# Designing a minibinder against a HicB-like antitoxin protein

The surface this binder covers is one side of a helix, flanked by two loops and a short piece of strand. It belongs to a HicB-like antitoxin domain-containing protein from Gammaproteobacteria, and the binder is a helical protein of 81 residues. All structures and binding effects described here are computed rather than measured.

Target sequence: MKYAVVFTQAEKSTDYQVSVPDLPGCQITEKTIDLGMEEVTKAIQSHLAILAEYGEKIPNAQGLEQHRKNHILANPHTFAHAFWAIVSIDITPYLGKSHKINVTLPELLIAQIDDKVSKSSDYKTRSGFIASACFAELQK

Starting binder: SLSYQERVELVVDEVEELAEKNGRLLSAERFADIVERYAREDRELGLQPVEASSVIVAFAKKGGRELARQAVAAKRVAEAR

This is the structural model for those sequences.
Amino acid sequence: MKYAVVFTQAEKSTDYQVSVPDLPGCQITEKTIDLGMEEVTKAIQSHLAILAEYGEKIPNAQGLEQHRKNHILANPHTFAHAFWAIVSIDITPYLGKSHKINVTLPELLIAQIDDKVSKSSDYKTRSGFIASACFAELQK
Amino acid sequence: SLSYQERVELVVDEVEELAEKNGRLLSAERFADIVERYAREDRELGLQPVEASSVIVAFAKKGGRELARQAVAAKRVAEAR
Repeated sequence: MKYAVVFTQAEKSTDYQVSVPDLPGCQITEKTIDLGMEEVTKAIQSHLAILAEYGEKIPNAQGLEQHRKNHILANPHTFAHAFWAIVSIDITPYLGKSHKINVTLPELLIAQIDDKVSKSSDYKTRSGFIASACFAELQK
Repeated sequence: SLSYQERVELVVDEVEELAEKNGRLLSAERFADIVERYAREDRELGLQPVEASSVIVAFAKKGGRELARQAVAAKRVAEAR
């Protein structure tokens, strides 16, 4: 899952406020962008773990450009010069316990999945790719 | 205007106060009504409406696990209707 994050600074402060539009209430404050990226990643993981613990749905991520447009429209003073980034999270651990199932897929599709998994840092396993793709399709 | 998290904390404070007056019990109807009242006011102001899941996470972060569980149950009763 690719969550948009937004960094803002108050006029008198050198600190960054970092928030996650797709996870309302997930926010941190840090002194640097690098620390903000590291700590917001941990904050996202903690937020998702809490949602999973209480059986809450994992929110689908909206596009960064749509979030940026909406935020500028709603509050241009704060967001016209805000810094936007993407945090890539493997959400599979937060979707519940895994169960083995037997499925049949076309050979070419399996080969394409395996090739994507071998070349991408976003996916570690065939089953991880399949779970992620299914989750994204179910959120449409 | 208040931020999203500040509005979530207002909901948390109201729910906690109500629960303490009712022997630490949270009615599903009262929880749903409180969240909807804040969400409706947010929509009228053009703000992102507060969500029950944000309130649940806020309870969990404060160590209020029992209220978080009751809020989850309340949310699910409302969704089943």

The target helix presents H47, I50, L51, E53 and Y54, followed by G55 and E56 in a loop. The other loop supplies P24 and G25, and the strand supplies Q27. The starting binder meets this surface mainly with helices 3 and 4. Each candidate is made from, and compared with, the reference, meaning the best design so far.

Candidate 1. Binding to the target under I34->L is predicted to be preserved. This position in binder helix 2 makes no lasting target contact with either side chain, and the two are hydrophobic isomers that differ only in branching. The starting design remains the reference.

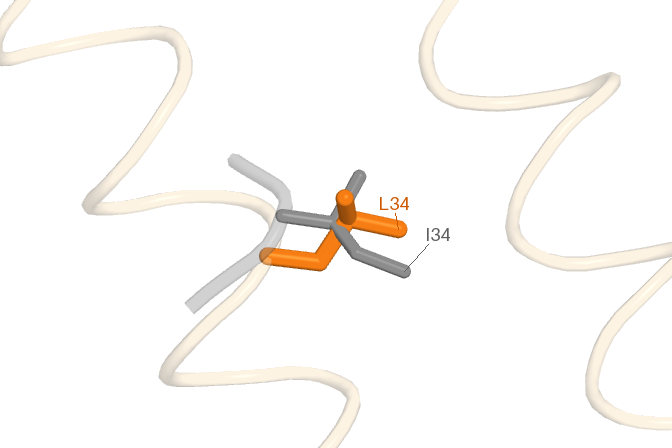
The I34->L edit, with the old side chain gray and the new one orange; target residues, blue in close-ups, are too distant to appear. The close-ups each come from a single predicted structure, whose polar contacts are dashed; the discussion ignores those that don't recur across predictions.

Candidate 2. Consider Y4->L with V72->W, which is predicted to worsen binding greatly. In the reference, binder Y4 in helix 1 rests on target P24, and binder V72 in helix 4 rests on target Y54. The variant has no reliable bound arrangement, so its contacts are unknown. Losing an aromatic ring against proline or crowding the target tyrosine could each be responsible. Neither edit is kept.

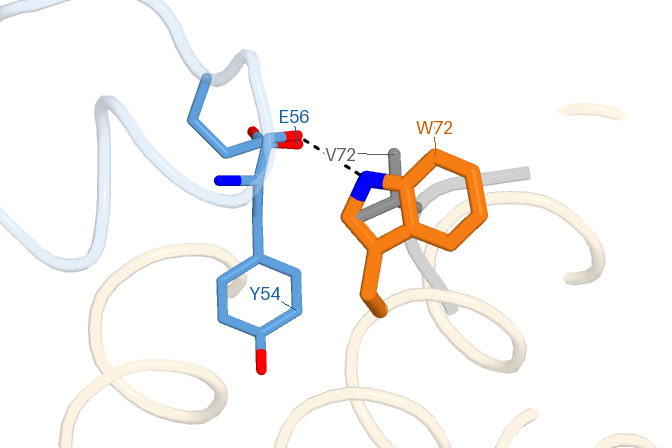
V72->W with target Y54 and E56.

Candidate 3. With A60->R and R65->K, the predicted affinity stays about where it was. In helix 3, binder A60 touches target Y54, whereas R60 also reaches target I50 and forms a salt bridge with E53. In helix 4, binder K65 gives up the bridge that R65 makes to that glutamate and only grazes target Y54. Binder R76 also gains a bridge to target E56. Gains and losses may cancel, and the reference stands.

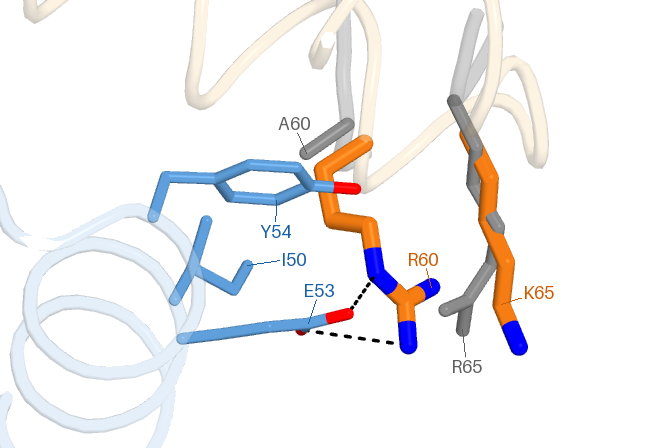
A60->R and R65->K with target I50, E53 and Y54.

Candidate 4. The variant with Q5->A and R69->E is predicted to bind the target better. In helix 1, binder Q5 brushes target G25 and Q27, while alanine brushes only Q27. Binder position 69, in helix 4, lies against target Y54 before and after its charge reverses. These small contact changes do not explain the gain. Both edits enter the new reference.

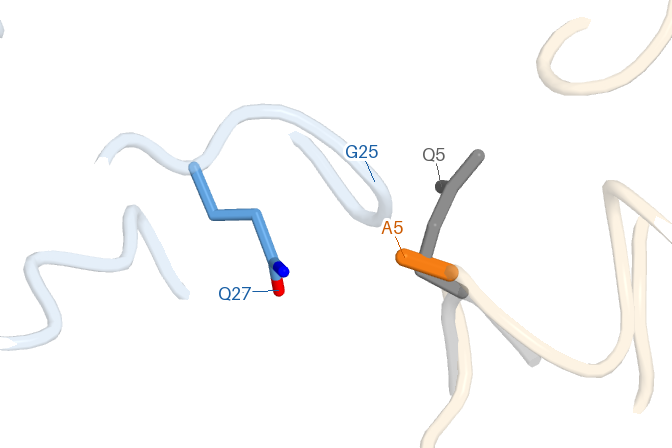
Q5->A with target G25 and Q27.

Candidate 5. Here Y4->S and V57->M sharply lower predicted binding. Binder Y4 covers target P24 and G25, while binder V57 in helix 3 nestles among target H47, I50 and L51. Serine offers little nonpolar surface, and methionine may be too long for a site that fits valine. The variant cannot be placed with confidence and is dropped.

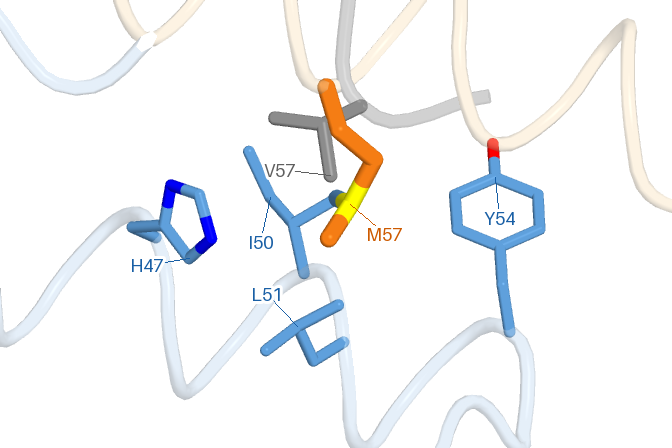
V57->M with target H47, I50, L51 and Y54.

Candidate 6. The affinity of the variant with V57->M and R76->H is estimated to be far below that of the reference, with no dependable complex. Binder R76 in helix 4 hydrogen-bonds to the backbone of target Y54, which the shorter histidine may not reach. Methionine again replaces the snug valine, making it a suspect, though it is not tested alone. Both edits are discarded.

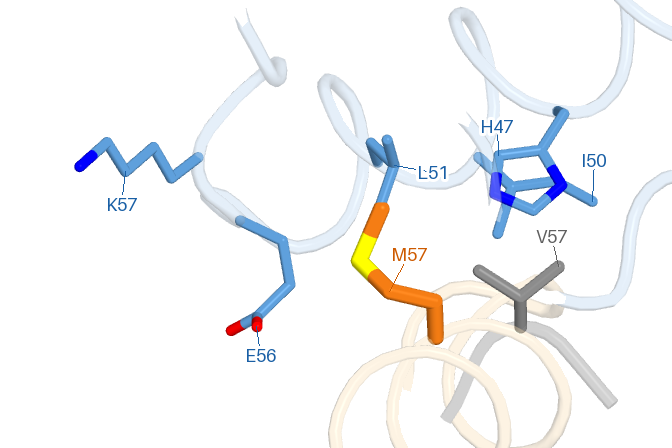
V57->M, overlaid on the reference pose, with target H47, I50, L51, E56 and K57.

Candidate 7. Binding under I56->N, A60->Y and R65->F is predicted to be severely impaired. Binder I56 in helix 3 lies against target Y54 and E56, binder A60 against target I50 and Y54, and binder R65 pairs with target E53. No trustworthy arrangement emerges, plausibly because the edits make a packing residue polar, enlarge a small one and remove a charge partner. The reference is unchanged.

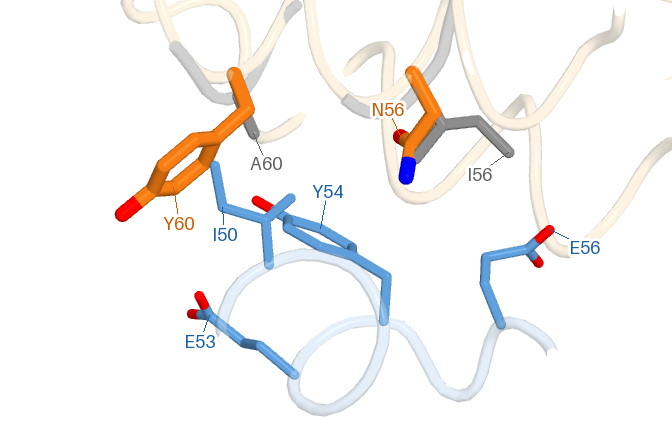
A60->Y and I56->N, overlaid on the reference pose, with target I50, E53, Y54 and E56.

Candidate 8. Consider I56->R with K75->H, which greatly worsens modelled binding and leaves the binder's placement uncertain. Binder K75 in helix 4 forms a salt bridge with target E56, a role ill suited to the shorter, mostly neutral histidine. Arginine might in principle supply the missing charge, but it sacrifices isoleucine's compact hydrophobic surface beside target Y54. Neither edit carries forward.

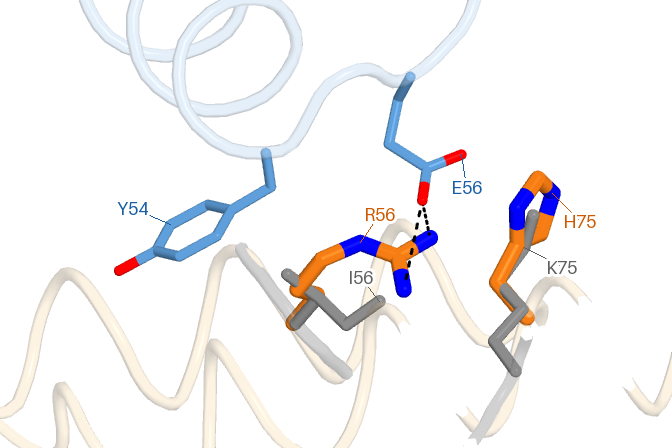
I56->R and K75->H with target Y54 and E56.

Candidate 9. With I56->Y, A68->V and V72->F, the computed affinity falls steeply, and no convincing complex forms. All three original binder residues press on target Y54, from helices 3 and 4. Enlarging them together probably fills the space that the target's ring needs. The candidate is set aside.

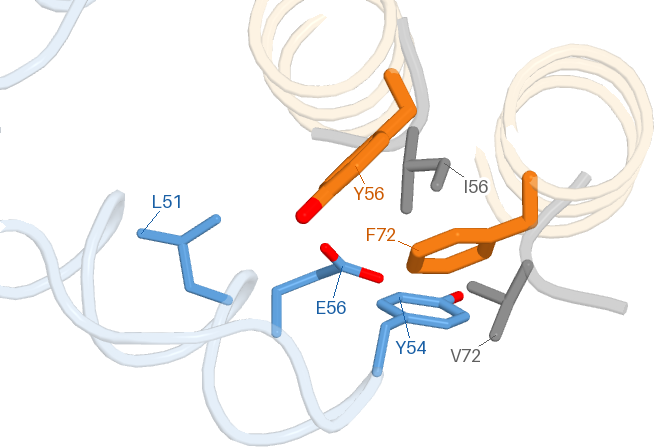
V72->F and I56->Y with target L51, Y54 and E56.

Candidate 10. The variant with S54->I and R76->L is expected to bind far worse. Binder S54 in helix 3 hydrogen-bonds to the backbone of target P24, as binder R76 does to that of target Y54. Neither hydrocarbon side chain can make such a bond, which may be why the variant has no well-defined placement. The reference holds.

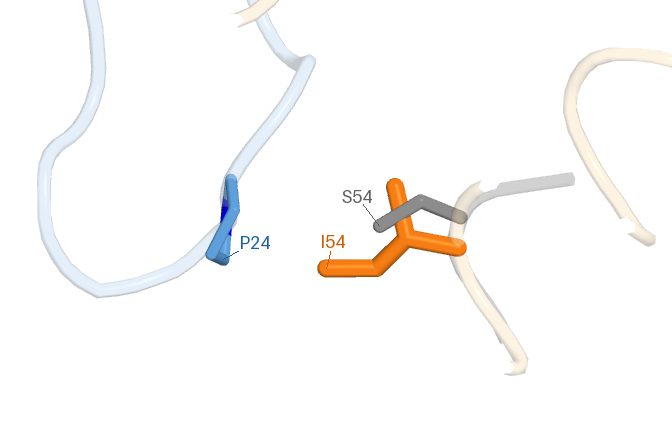
S54->I, overlaid on the reference pose, with target P24.

Candidate 11. Here A5->Y, Q48->F and K61->F greatly lower predicted binding. Binder A5 grazes target Q27, binder loop residue Q48 leans on target P24, and binder K61 in helix 3 lies along target I50. Three rigid rings may fit poorly where small or flexible side chains sit, but the new contacts are too uncertain to tell. None is retained.

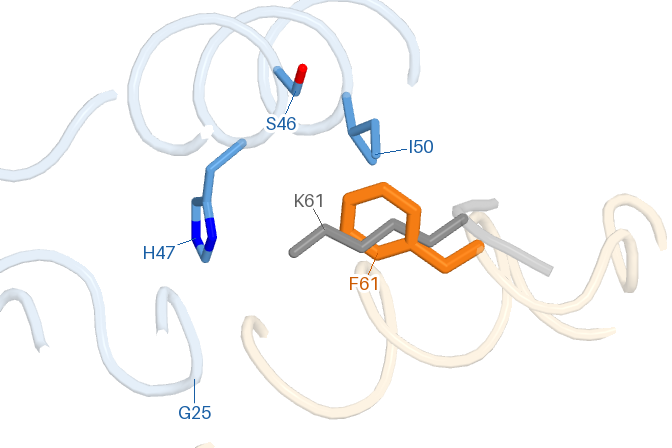
K61->F with target G25, S46, H47 and I50.

Candidate 12. For the variant with V57->Q and A60->R, affinity is estimated to be far below that of the reference, and there is no reliable bound structure. Binder A60 touches target I50 and Y54, and arginine is tolerated there in candidate 3, albeit in a different context. Suspicion therefore falls on glutamine, which would bring a polar amide against the target's hydrophobic I50 and L51. Both edits are dropped.

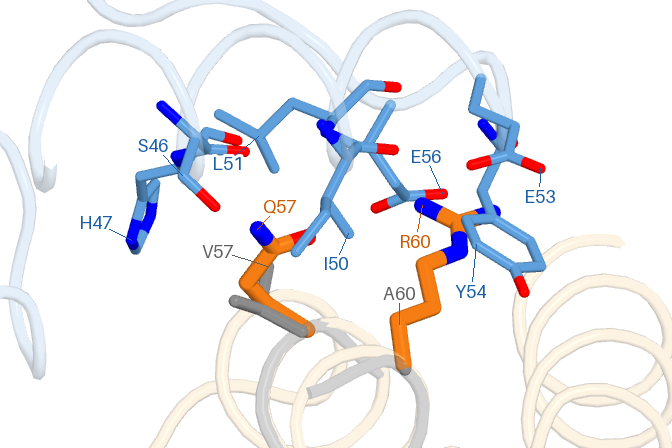
V57->Q and A60->R, overlaid on the reference pose, with target residues including H47, I50, L51, E53 and Y54.

Candidate 13. Binding under I34->L, now in a binder carrying A5 and E69, is predicted to improve. Neither side chain has a persistent target contact, so the interface offers no explanation. The contrast with candidate 1 could reflect the changed sequence context or variability in the prediction. This candidate becomes the reference.

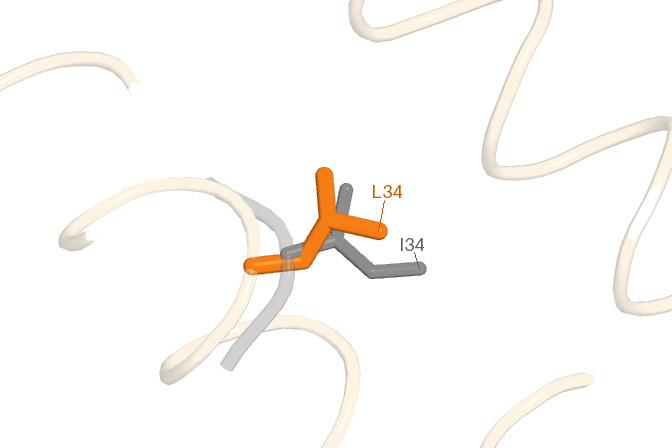
I34->L, with no target residue near enough to draw.

Candidate 14. Consider V12->L with A73->E, which is predicted to make binding much worse. Neither binder V12 in helix 1 nor A73 in helix 4 steadily touches the target, yet the variant lacks a credible bound position. A disturbance of the binder's own helix packing is one possible cause. The edits are not kept.

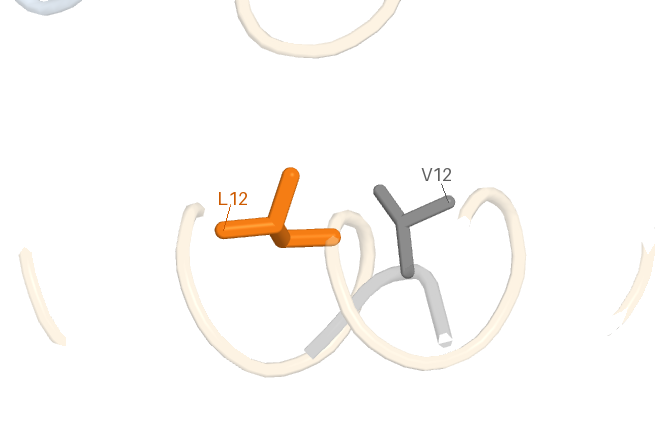
V12->L, with no target residue near enough to draw.

Candidate 15. With S54->Y and V72->R, the modelled affinity falls sharply, and the complex is poorly defined. A bulky tyrosine is unlikely to reproduce the binder serine's hydrogen bond to the backbone of target P24. Arginine, meanwhile, puts a long charged chain where binder V72 meets target Y54. Either could be costly, and the reference stays.

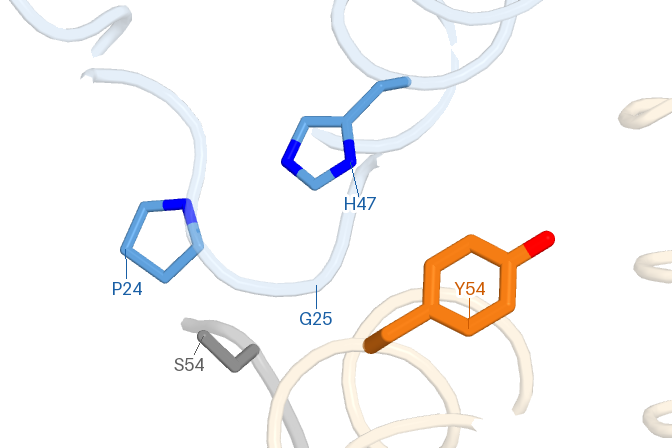
Binder S54->Y with target P24, G25 and H47.

Candidate 16. The variant with A5->Q, K62->L and G64->K is predicted to bind better. Binder position 5 rests against target Q27 both as alanine and as the restored glutamine. Binder positions 62, in helix 3, and 64, in the following loop, have no steady target contact before or after. The benefit may come through the binder's fold, but no single edit can be credited. All three join the reference.

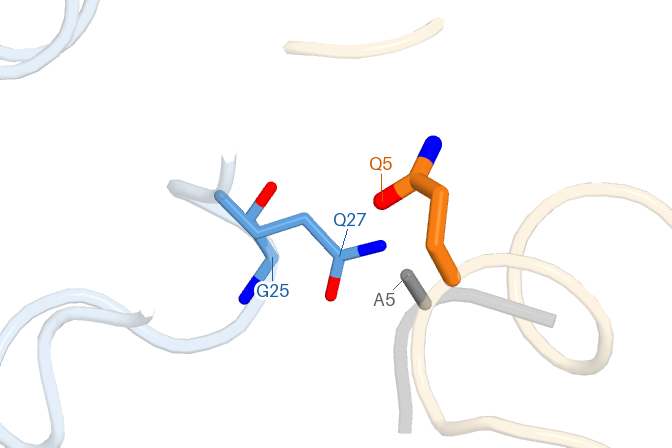
A5->Q with target G25 and Q27.

Candidate 17. Here E51->M greatly lowers predicted binding. Binder E51, in a loop, only skims target P24, and methionine makes no lasting target contact. The binder shifts, so that its V50 settles on target P24 while its Y4 loses target G25. The glutamate may therefore help position this end of the interface despite touching so little. The edit is rejected.

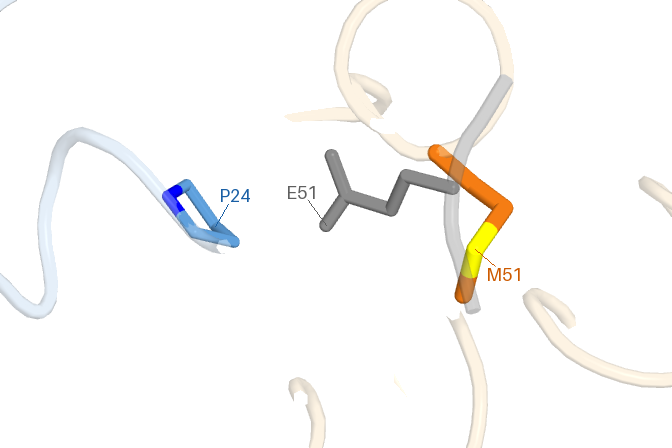
E51->M with target P24.

The best design overall is candidate 16, which is predicted to bind far better than the start and has a confidently modelled interface. It carries I34->L, K62->L, G64->K and R69->E, with position 5 back at glutamine.

Final binder: SLSYQERVELVVDEVEELAEKNGRLLSAERFADLVERYAREDRELGLQPVEASSVIVAFAKLGKRELAEQAVAAKRVAEAR

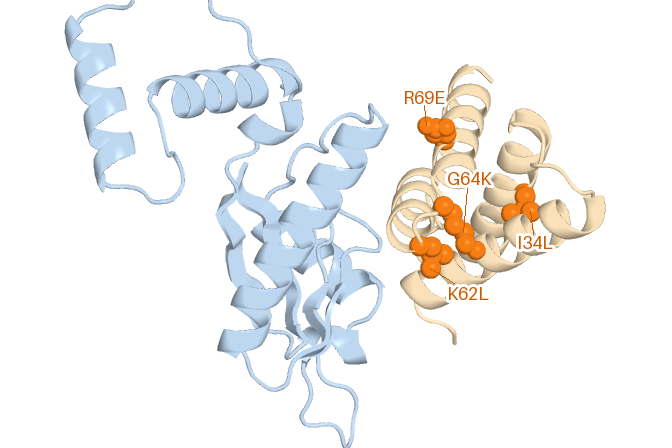
The final complex, with the target pale blue, the binder pale orange and side chains that differ from the start as orange spheres.

The predictions favor a binder that fits compact nonpolar side chains around the target helix. Binder V57 meets target H47, I50 and L51, while binder I56, A60, A68 and V72 surround target Y54. Longer chains add to this packing, with binder K61 on target I50 and binder E69 on target Y54. The target's acids are met by long, positive side chains: in the final design, binder R65 pairs with target E53, and binder K75 and R76 with target E56.

At the target's P24 and G25 loop, the favored arrangement is an aromatic ring at binder position 4, a small hydrogen-bonding serine at 54 and glutamate at 51, with binder Q5 against target Q27 nearby.

The predictions disfavor crowding target Y54 with large rings, putting longer or polar side chains at binder positions 56 and 57, and removing hydrogen bonds or salt bridges without replacing them. Most of these warnings rest on combined edits, so they apply less surely to any one residue. The predicted gains come from keeping the central contacts and adjusting positions at the rim or away from the target, though edits there can also be very costly.